# Side-chain swaps in an antibody against a DUF6455 protein

The antibody Fv covered two patches of the DUF6455 domain-containing protein from Stappia albiluteola. Its light chain lay along an N-terminal helix and the following loop, while its heavy chain reached that helix and a later helix end.

Target sequence: MDRMSEKASLMGRMITTVGAIDHIPTSQSGDGQLRRAATRCMGCGKPGECAEWLEEHQAGADHAPGFCPNGALFDEWKTAG

Starting design: VH: EVQLVESGGGLVQPGGSLRLSCAASEFTISKKTMSWVRQAPGKGLEWVSVIYIKGETRYADSVKGRFTISRDNSKNTLYLQMNSLRAEDTGVYYCARVSRNSFDYWGQGTLVTVSS VL: DIQMTQSPSSLSASVGDRVTITCQASQDIFILLNWYQQKPGKAPKLLIFDAILLETGVPSRFSASGSGTDFTFTISSLQPEDIATYYCHQSKSKLWTFGQGTRLEIK

Predicted starting complex, target first:
Amino acid sequence: MDRMSEKASLMGRMITTVGAIDHIPTSQSGDGQLRRAATRCMGCGKPGECAEWLEEHQAGADHAPGFCPNGALFDEWKTAG
Amino acid sequence: EVQLVESGGGLVQPGGSLRLSCAASEFTISKKTMSWVRQAPGKGLEWVSVIYIKGETRYADSVKGRFTISRDNSKNTLYLQMNSLRAEDTGVYYCARVSRNSFDYWGQGTLVTVSS
Amino acid sequence: DIQMTQSPSSLSASVGDRVTITCQASQDIFILLNWYQQKPGKAPKLLIFDAILLETGVPSRFSASGSGTDFTFTISSLQPEDIATYYCHQSKSKLWTFGQGTRLEIK
Repeated sequence: MDRMSEKASLMGRMITTVGAIDHIPTSQSGDGQLRRAATRCMGCGKPGECAEWLEEHQAGADHAPGFCPNGALFDEWKTAG
Repeated sequence: EVQLVESGGGLVQPGGSLRLSCAASEFTISKKTMSWVRQAPGKGLEWVSVIYIKGETRYADSVKGRFTISRDNSKNTLYLQMNSLRAEDTGVYYCARVSRNSFDYWGQGTLVTVSS
Repeated sequence: DIQMTQSPSSLSASVGDRVTITCQASQDIFILLNWYQQKPGKAPKLLIFDAILLETGVPSRFSASGSGTDFTFTISSLQPEDIATYYCHQSKSKLWTFGQGTRLEIK
């Protein structure tokens, strides 16, 4: 398994856990935001902490953890929709 | 190796009650999300219930209000209290551990038969 | 709630064949789909999580792809020990659901 696929998996679980999955914009700008979010995860130095946080929050959470580079984006999606 | 051992299955009349147990070894049950999944004879898998690490629970609509998932951390054991049993509750009940929102370890199951 | 539909319901194939099973979700589940194998008389076993990632110890002949609503599970070269029923499972919603299963037999 490559690390790109593993980080995309972590991002997908994070988007779902924080309740943002159904608020991703359906426009072409939404696709671009999702690609930029994936790029931020690829540069994130905390994949182990991300995985542990996700396990502890499988029931859901209002916000991503402070270390998540996409936390503000996910919050923006939820308030715009 | 992680092991999950279910017990407590048996024959029960409609409207009756049964408590299933799942003893866990090689991991601490309170530090993992745990679930019950059932399978009617000759049929597919059906998720029943989950208890999350922080204690929140969820149930399939078909069992909500009748079944209660719980755990006893001192015994490292998961439970399913099943009340008001119906014929359609008949099946093999699996205890399963949850990681990454998937069932990574399963017990061998215990058979519950609800019949007059 | 999210319904998962597998195709086909059953199939027969020869050792060495490439086998493909599909799973369709009634609404967008992104990548939150898992695949399980259940051999006759045994408990299910996790093969694939998050749509494409192989669980540790799973042979490389198993693979999967997809996102959104359409997902594919593939056995590249069928082996005798692959006789089983295969299930997809969505973990996107608060109410988890399985596909109806695909029974795989060897000719």

All structures and outcomes here were predicted, and none was tested experimentally. Numbering runs sequentially along each chain rather than following an antibody scheme. Each mutant was built on, and compared with, the best design so far, called the working design.

## 1. Heavy Ile53Leu + light Glu55Leu

Heavy Ile53 grazed target Glu55 and Glu56; light Glu55 had no steady contact. With these swaps introduced, predicted binding declined sharply. Leu53 settled against target Glu56 and light Leu55 stayed clear, while heavy Arg58 lost its hydrogen bond to target Ala59's backbone. These small shifts hardly explained the drop.

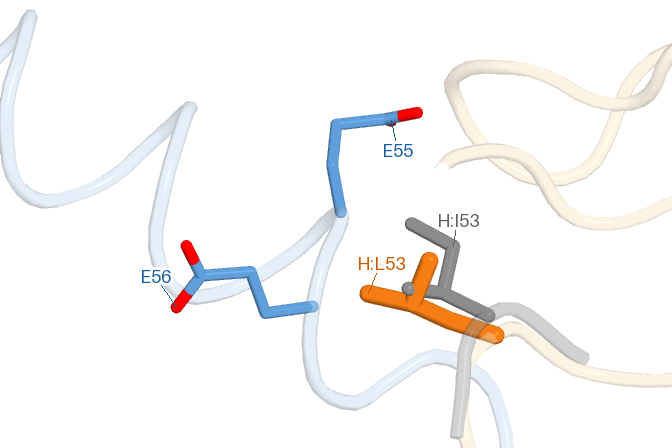
Heavy Ile53Leu beside target Glu55 and Glu56, with the old side chain gray, the new one orange and target residues blue. Dashes in these pictures mark polar contacts in a single prediction; the text goes by what most predictions agree on, which may be fewer bonds.

## 2. Heavy Ser99Glu + heavy Asn101Arg

Ser99 brushed target Glu55 and Gln58, and Asn101 brushed target Arg13 and Gln58. The predicted effect was strongly unfavorable. No reliable pose emerged. Arg101 may have been repelled by target Arg13, though neither swap was tested alone.

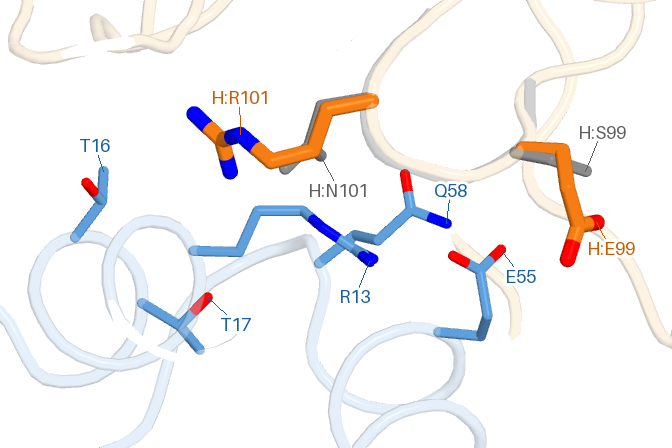
Heavy Asn101Arg and Ser99Glu overlaid on the earlier pose, near target Arg13, Glu55 and Gln58.

## 3. Heavy Arg58Tyr + light Leu53Ala

Arg58 hydrogen-bonded to target Ala59's backbone, and Leu53 rested on target Met1 and Ser5. Together the swaps weakened modelled binding. Tyr58 made no lasting contact and Ala53 only skimmed Met1, so the design probably suffered from loosening at both edges.

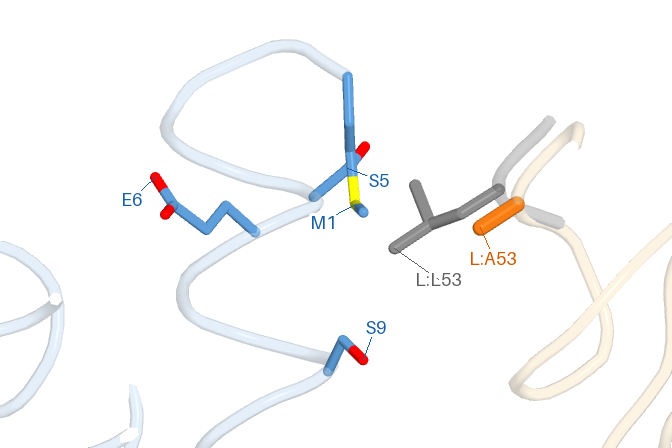
Light Leu53Ala near target Met1 and Ser5.

## 4. Heavy Thr33Gln + light Asp50Asn

Thr33 grazed target Glu55 and Gln58. Asp50 lay against target Ser9 and Arg13, hydrogen-bonding to the first and forming a salt bridge with the second. We expected this mutant to bind far more weakly than the working design. Its placement was uncertain. Asparagine keeps aspartate's shape without its charge, making loss of the bridge a plausible cause.

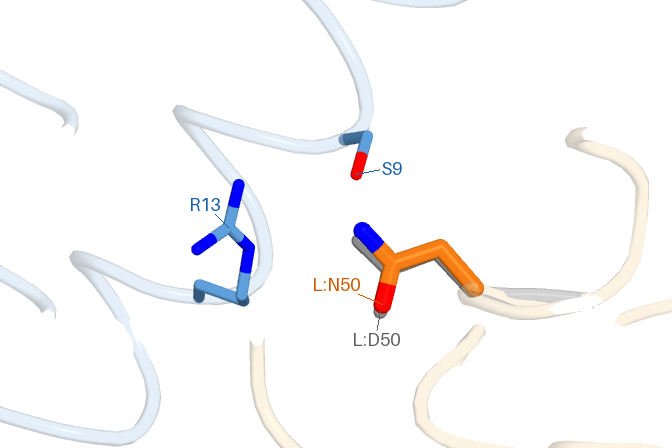
Light Asp50Asn overlaid on the earlier pose, beside target Ser9 and Arg13.

## 5. Heavy Tyr52Phe + heavy Ser99Glu

Tyr52 lay on target Gln58 and Ala59, while Ser99 brushed target Glu55 and Gln58. The prediction was a probable wash. Phe52 kept both contacts, suggesting the hydroxyl was dispensable. Glu99 pressed against the like-charged target Glu55, a cost perhaps offset by a new hydrogen bond from heavy Thr33 to target Gln58.

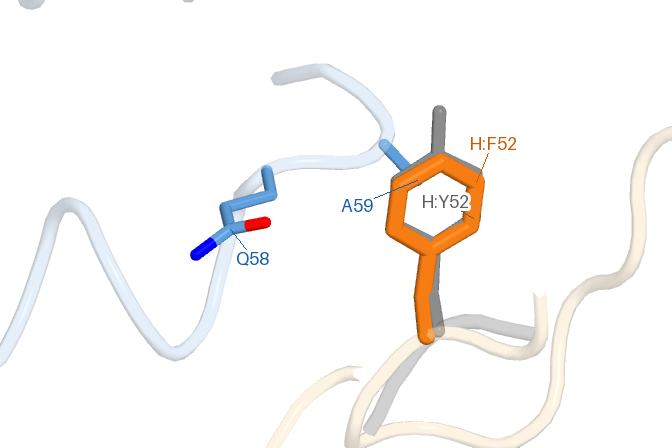
Heavy Tyr52Phe with target Gln58 and Ala59.

## 6. Light Asp50Ser + light Lys92Leu

Asp50 engaged target Ser9 and Arg13; Lys92 leaned on target Ile21 and paired with target Asp22. With both replaced, engagement was predicted to be severely impaired. Ser50 kept the Ser9 hydrogen bond and Leu92 covered target Thr16 and Ile21, but both salt bridges vanished. The added packing apparently could not replace them.

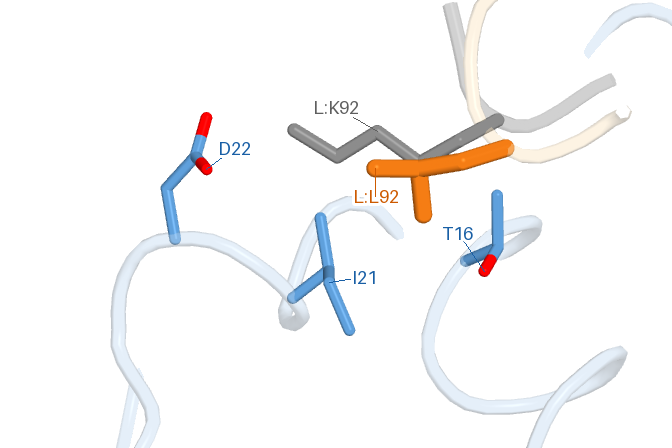
Light Lys92Leu among target Thr16, Ile21 and Asp22.

## 7. Light Leu32Phe + light Leu53Phe

Leu32 touched target Thr16, and Leu53 touched target Met1 and Ser5. When the rings were introduced, computed binding declined. Phe32 shifted onto target Gly12 and Arg13, and Phe53 kept only Ser5. Light Asp50 lost its packing against the helix, possibly crowded by the bulkier neighbors.

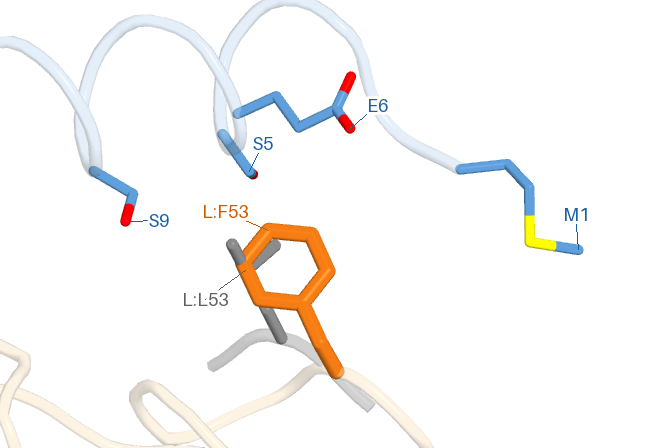
Light Leu53Phe near target Met1, Ser5 and Ser9.

## 8. Heavy Asp104Lys + light Trp96Thr

Neither original residue contacted the target steadily. The predicted effect was roughly neutral. The replacements also stayed clear, which probably explained the tolerance. Heavy Lys54 and Arg58 lost their hydrogen bonds to the target, while light Lys94 gained one to target Ala59's backbone.

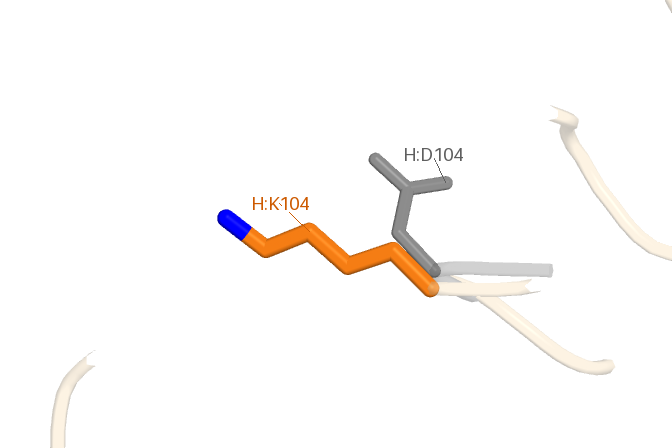
Heavy Asp104Lys, with no target residue close enough to draw.

## 9. Heavy Glu56Gln + light Phe30Leu

Heavy Glu56 skimmed target Ala59, and Phe30 covered target Gly12 and Ile21. The pair strengthened predicted binding, and this mutant became the working design. Gln56 rested on Ala59 and Leu30 kept Ile21, although heavy Arg58 lost its backbone hydrogen bond. Removing a negative charge near the acidic helix end may have helped, as may the smaller hydrophobic side chain.

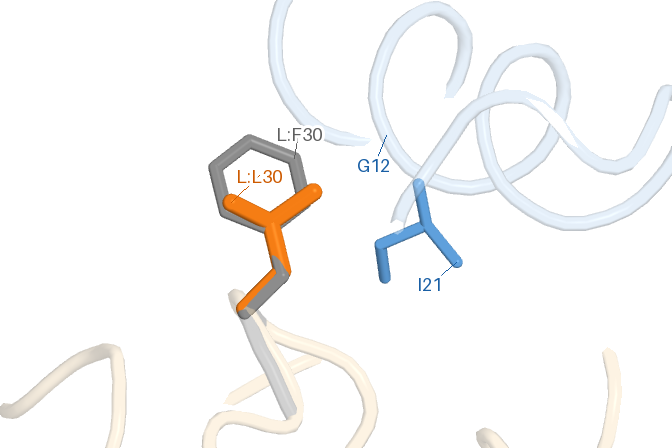
Light Phe30Leu with target Gly12 and Ile21.

## 10. Heavy Ile53Thr + light Leu30Tyr

Ile53 grazed target Glu55 and Glu56, and Leu30 sat on target Ile21. We expected weaker binding than the working design's. Thr53 just reached Glu56. Tyr30 added contact with target Gly12, but light Leu32 lost the contact it now had with target Arg13, hinting that the ring displaced the loop.

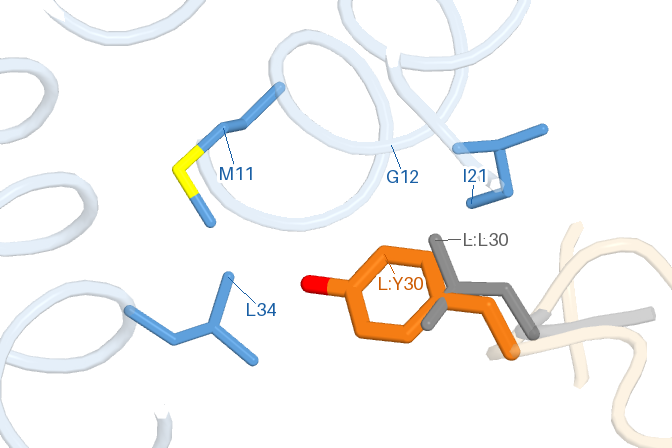
Light Leu30Tyr near target Met11, Gly12 and Ile21.

## 11. Heavy Ser99Asp + light Ile31Pro

Ser99 lightly touched target Glu55, as Ile31 did target Ser9 and Gly12. The prediction was a probable major impairment. No dependable pose was found. Since glutamate had been tolerated at heavy 99 in mutant 5, charge alone seemed an incomplete explanation; proline may have distorted the light-chain loop.

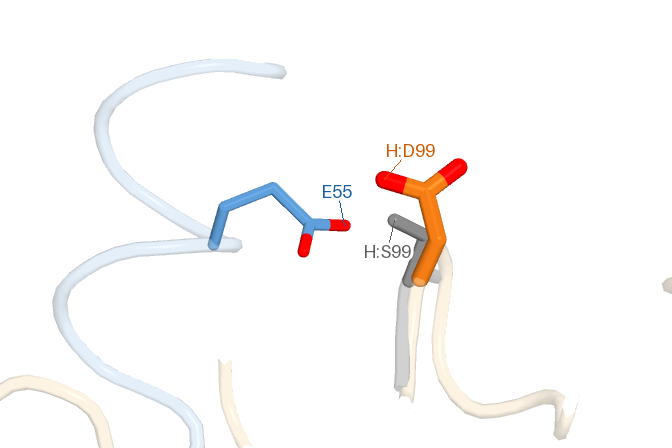
Heavy Ser99Asp beside target Glu55.

## 12. Heavy Ser99Gly + light Leu32Ile

Ser99 brushed target Glu55, while Leu32 lay on target Arg13 and Thr16. With these swaps, engagement was predicted to be greatly impaired. The complex had no trustworthy arrangement, so contacts offered no explanation. Glycine might have made the heavy-chain loop too flexible.

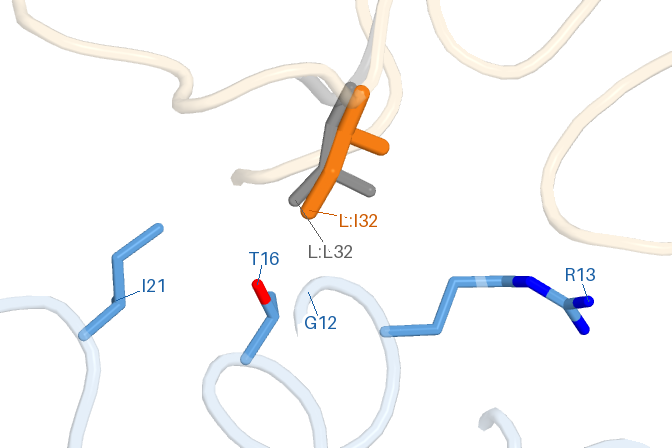
Light Leu32Ile overlaid on the earlier pose, near target Arg13 and Thr16.

## 13. Light Leu32Phe + light Lys94Tyr

Leu32 met target Arg13 and Thr16, and Lys94 skimmed target Ala59. Once these swaps were introduced, modelled binding fell steeply. Phe32 again favored target Gly12 and Arg13 over Thr16, and Tyr94 found no steady partner. Light Lys92 lost both target Ile21 and its bridge to Asp22, probably a substantial part of the cost.

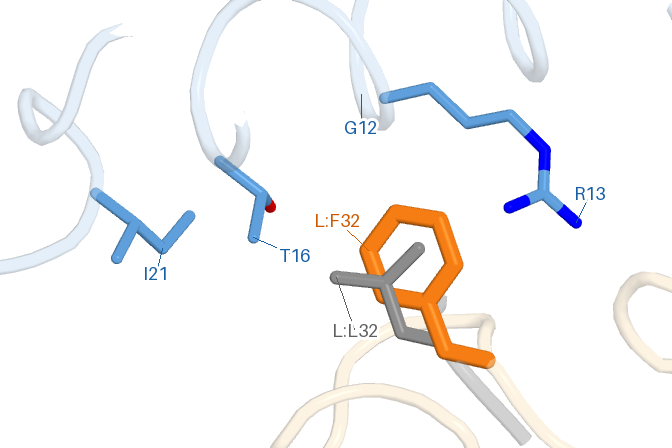
Light Leu32Phe among target Gly12, Arg13 and Thr16.

## 14. Heavy Ile53Leu + light Leu30Phe

Ile53 grazed target Glu55 and Glu56; Leu30 rested on target Ile21. The computed effect was unfavorable. Leu53 remained marginal, while the restored Phe30 regained target Gly12 and light Leu32 lost target Arg13. This echoed mutant 10 and suggested that leucine suited light 30 better than a ring.

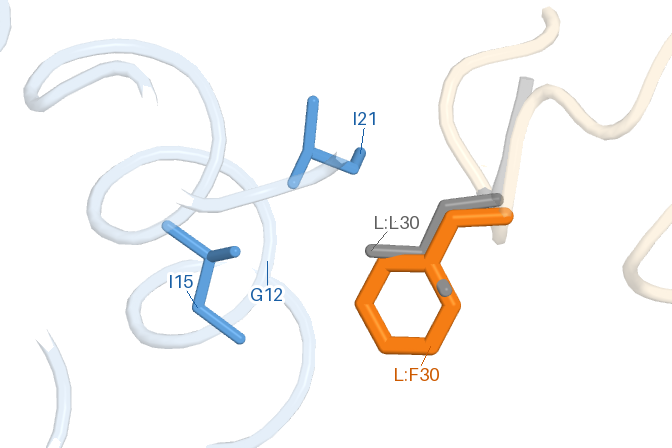
Light Leu30Phe near target Gly12, Ile15 and Ile21.

## 15. Heavy Val98Ser + light Asp50Gln

Val98 brushed target Glu55 and Gln58, and Asp50 held target Ser9 and Arg13. The swaps greatly weakened predicted binding. Ser98 hydrogen-bonded to Gln58 and Gln50 to Ser9, but Gln50 merely lay against Arg13. As with serine at this position, neutral contacts seemed a poor substitute for the salt bridge.

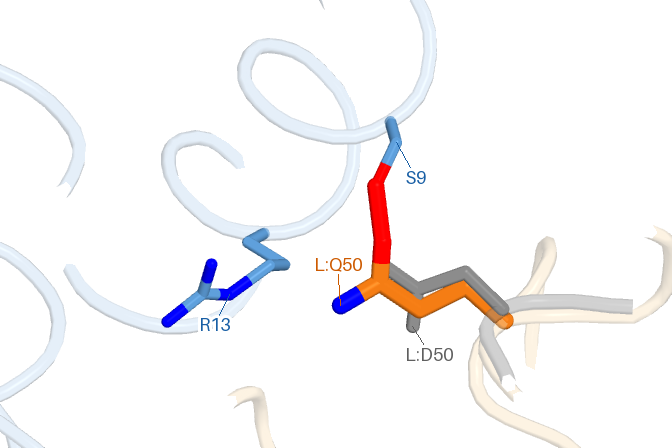
Light Asp50Gln with target Ser9 and Arg13.

## 16. Heavy Asn101Leu + light Leu32Thr

Asn101 skimmed target Arg13 and Gln58, while Leu32 touched target Arg13 and Thr16. We expected stronger binding from this mutant, which became the working design. Leu101 packed against Arg13 and Gln58, plausibly burying their nonpolar stems, and Thr32 kept Thr16. Light Leu30 gained target Ile15 and light Lys92 gained Thr16, though heavy Gln56 left target Ala59. The smaller threonine may have let the chains settle closer.

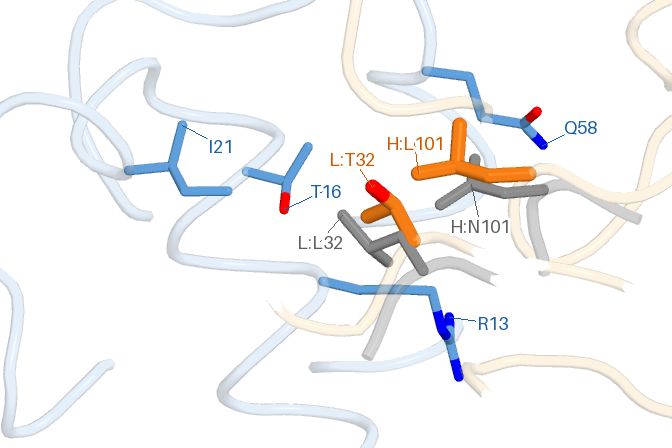
Light Leu32Thr and heavy Asn101Leu with target Arg13, Thr16 and Gln58.

## 17. Light Ile29Val + light Ile31Ser

Ile29 grazed target Ile21, and Ile31 lay on target Ser9 and Gly12. The prediction was a probable large impairment. Val29 still grazed Ile21, but Ser31 lost steady contact, light Leu30 left target Ile15, and light Asp50's bridge to target Arg13 broke. Isoleucine's bulk had probably helped seat the loop against the helix.

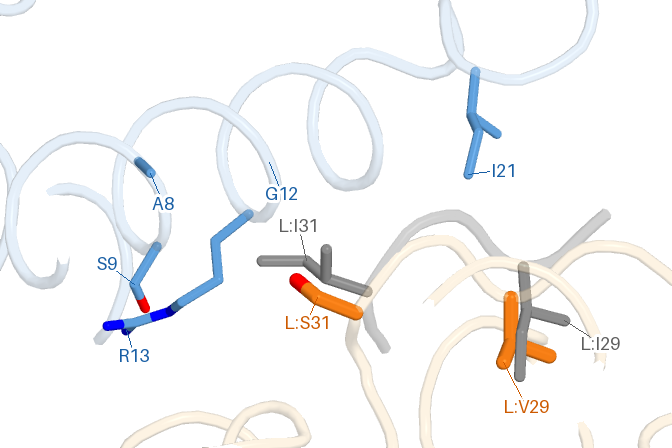
Light Ile31Ser and Ile29Val near target Ser9, Gly12 and Ile21.

## What the predictions favored

The best design was mutant 16, carrying heavy Glu56Gln + heavy Asn101Leu + light Phe30Leu + light Leu32Thr. Its interface was modelled with confidence, and its predicted binding far exceeded the starting design's.

Final design: VH: EVQLVESGGGLVQPGGSLRLSCAASEFTISKKTMSWVRQAPGKGLEWVSVIYIKGQTRYADSVKGRFTISRDNSKNTLYLQMNSLRAEDTGVYYCARVSRLSFDYWGQGTLVTVSS VL: DIQMTQSPSSLSASVGDRVTITCQASQDILITLNWYQQKPGKAPKLLIFDAILLETGVPSRFSASGSGTDFTFTISSLQPEDIATYYCHQSKSKLWTFGQGTRLEIK

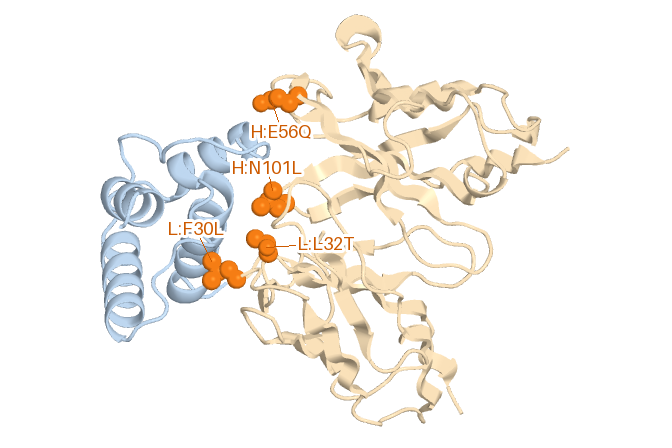
The final complex, with the target pale blue, the binder pale orange and side chains changed from the start as orange spheres.

Because swaps came in pairs, individual preferences remained inferences. The predictions favored an acid at light 50 for target Arg13 and Ser9, and a base at light 92 for target Asp22. Between them, the best fit came from leucine at light 30 over target Gly12, Ile15 and Ile21, isoleucine at light 31 over Ser9 and Gly12, and compact threonine at light 32 against Thr16.

On the heavy chain, they favored leucine at 101 between target Arg13 and Gln58, and an aromatic ring at 52 over Gln58 and Ala59. Heavy Arg100 retained its packing on target Arg13 and backbone hydrogen bond to Glu55, and heavy Lys54 its hydrogen bond to target His57, though neither was varied.

The predictions argued against neutralizing light 50, placing rings at light 30 or 32, putting serine or proline at light 31, and adding arginine at heavy 101 beside target Arg13.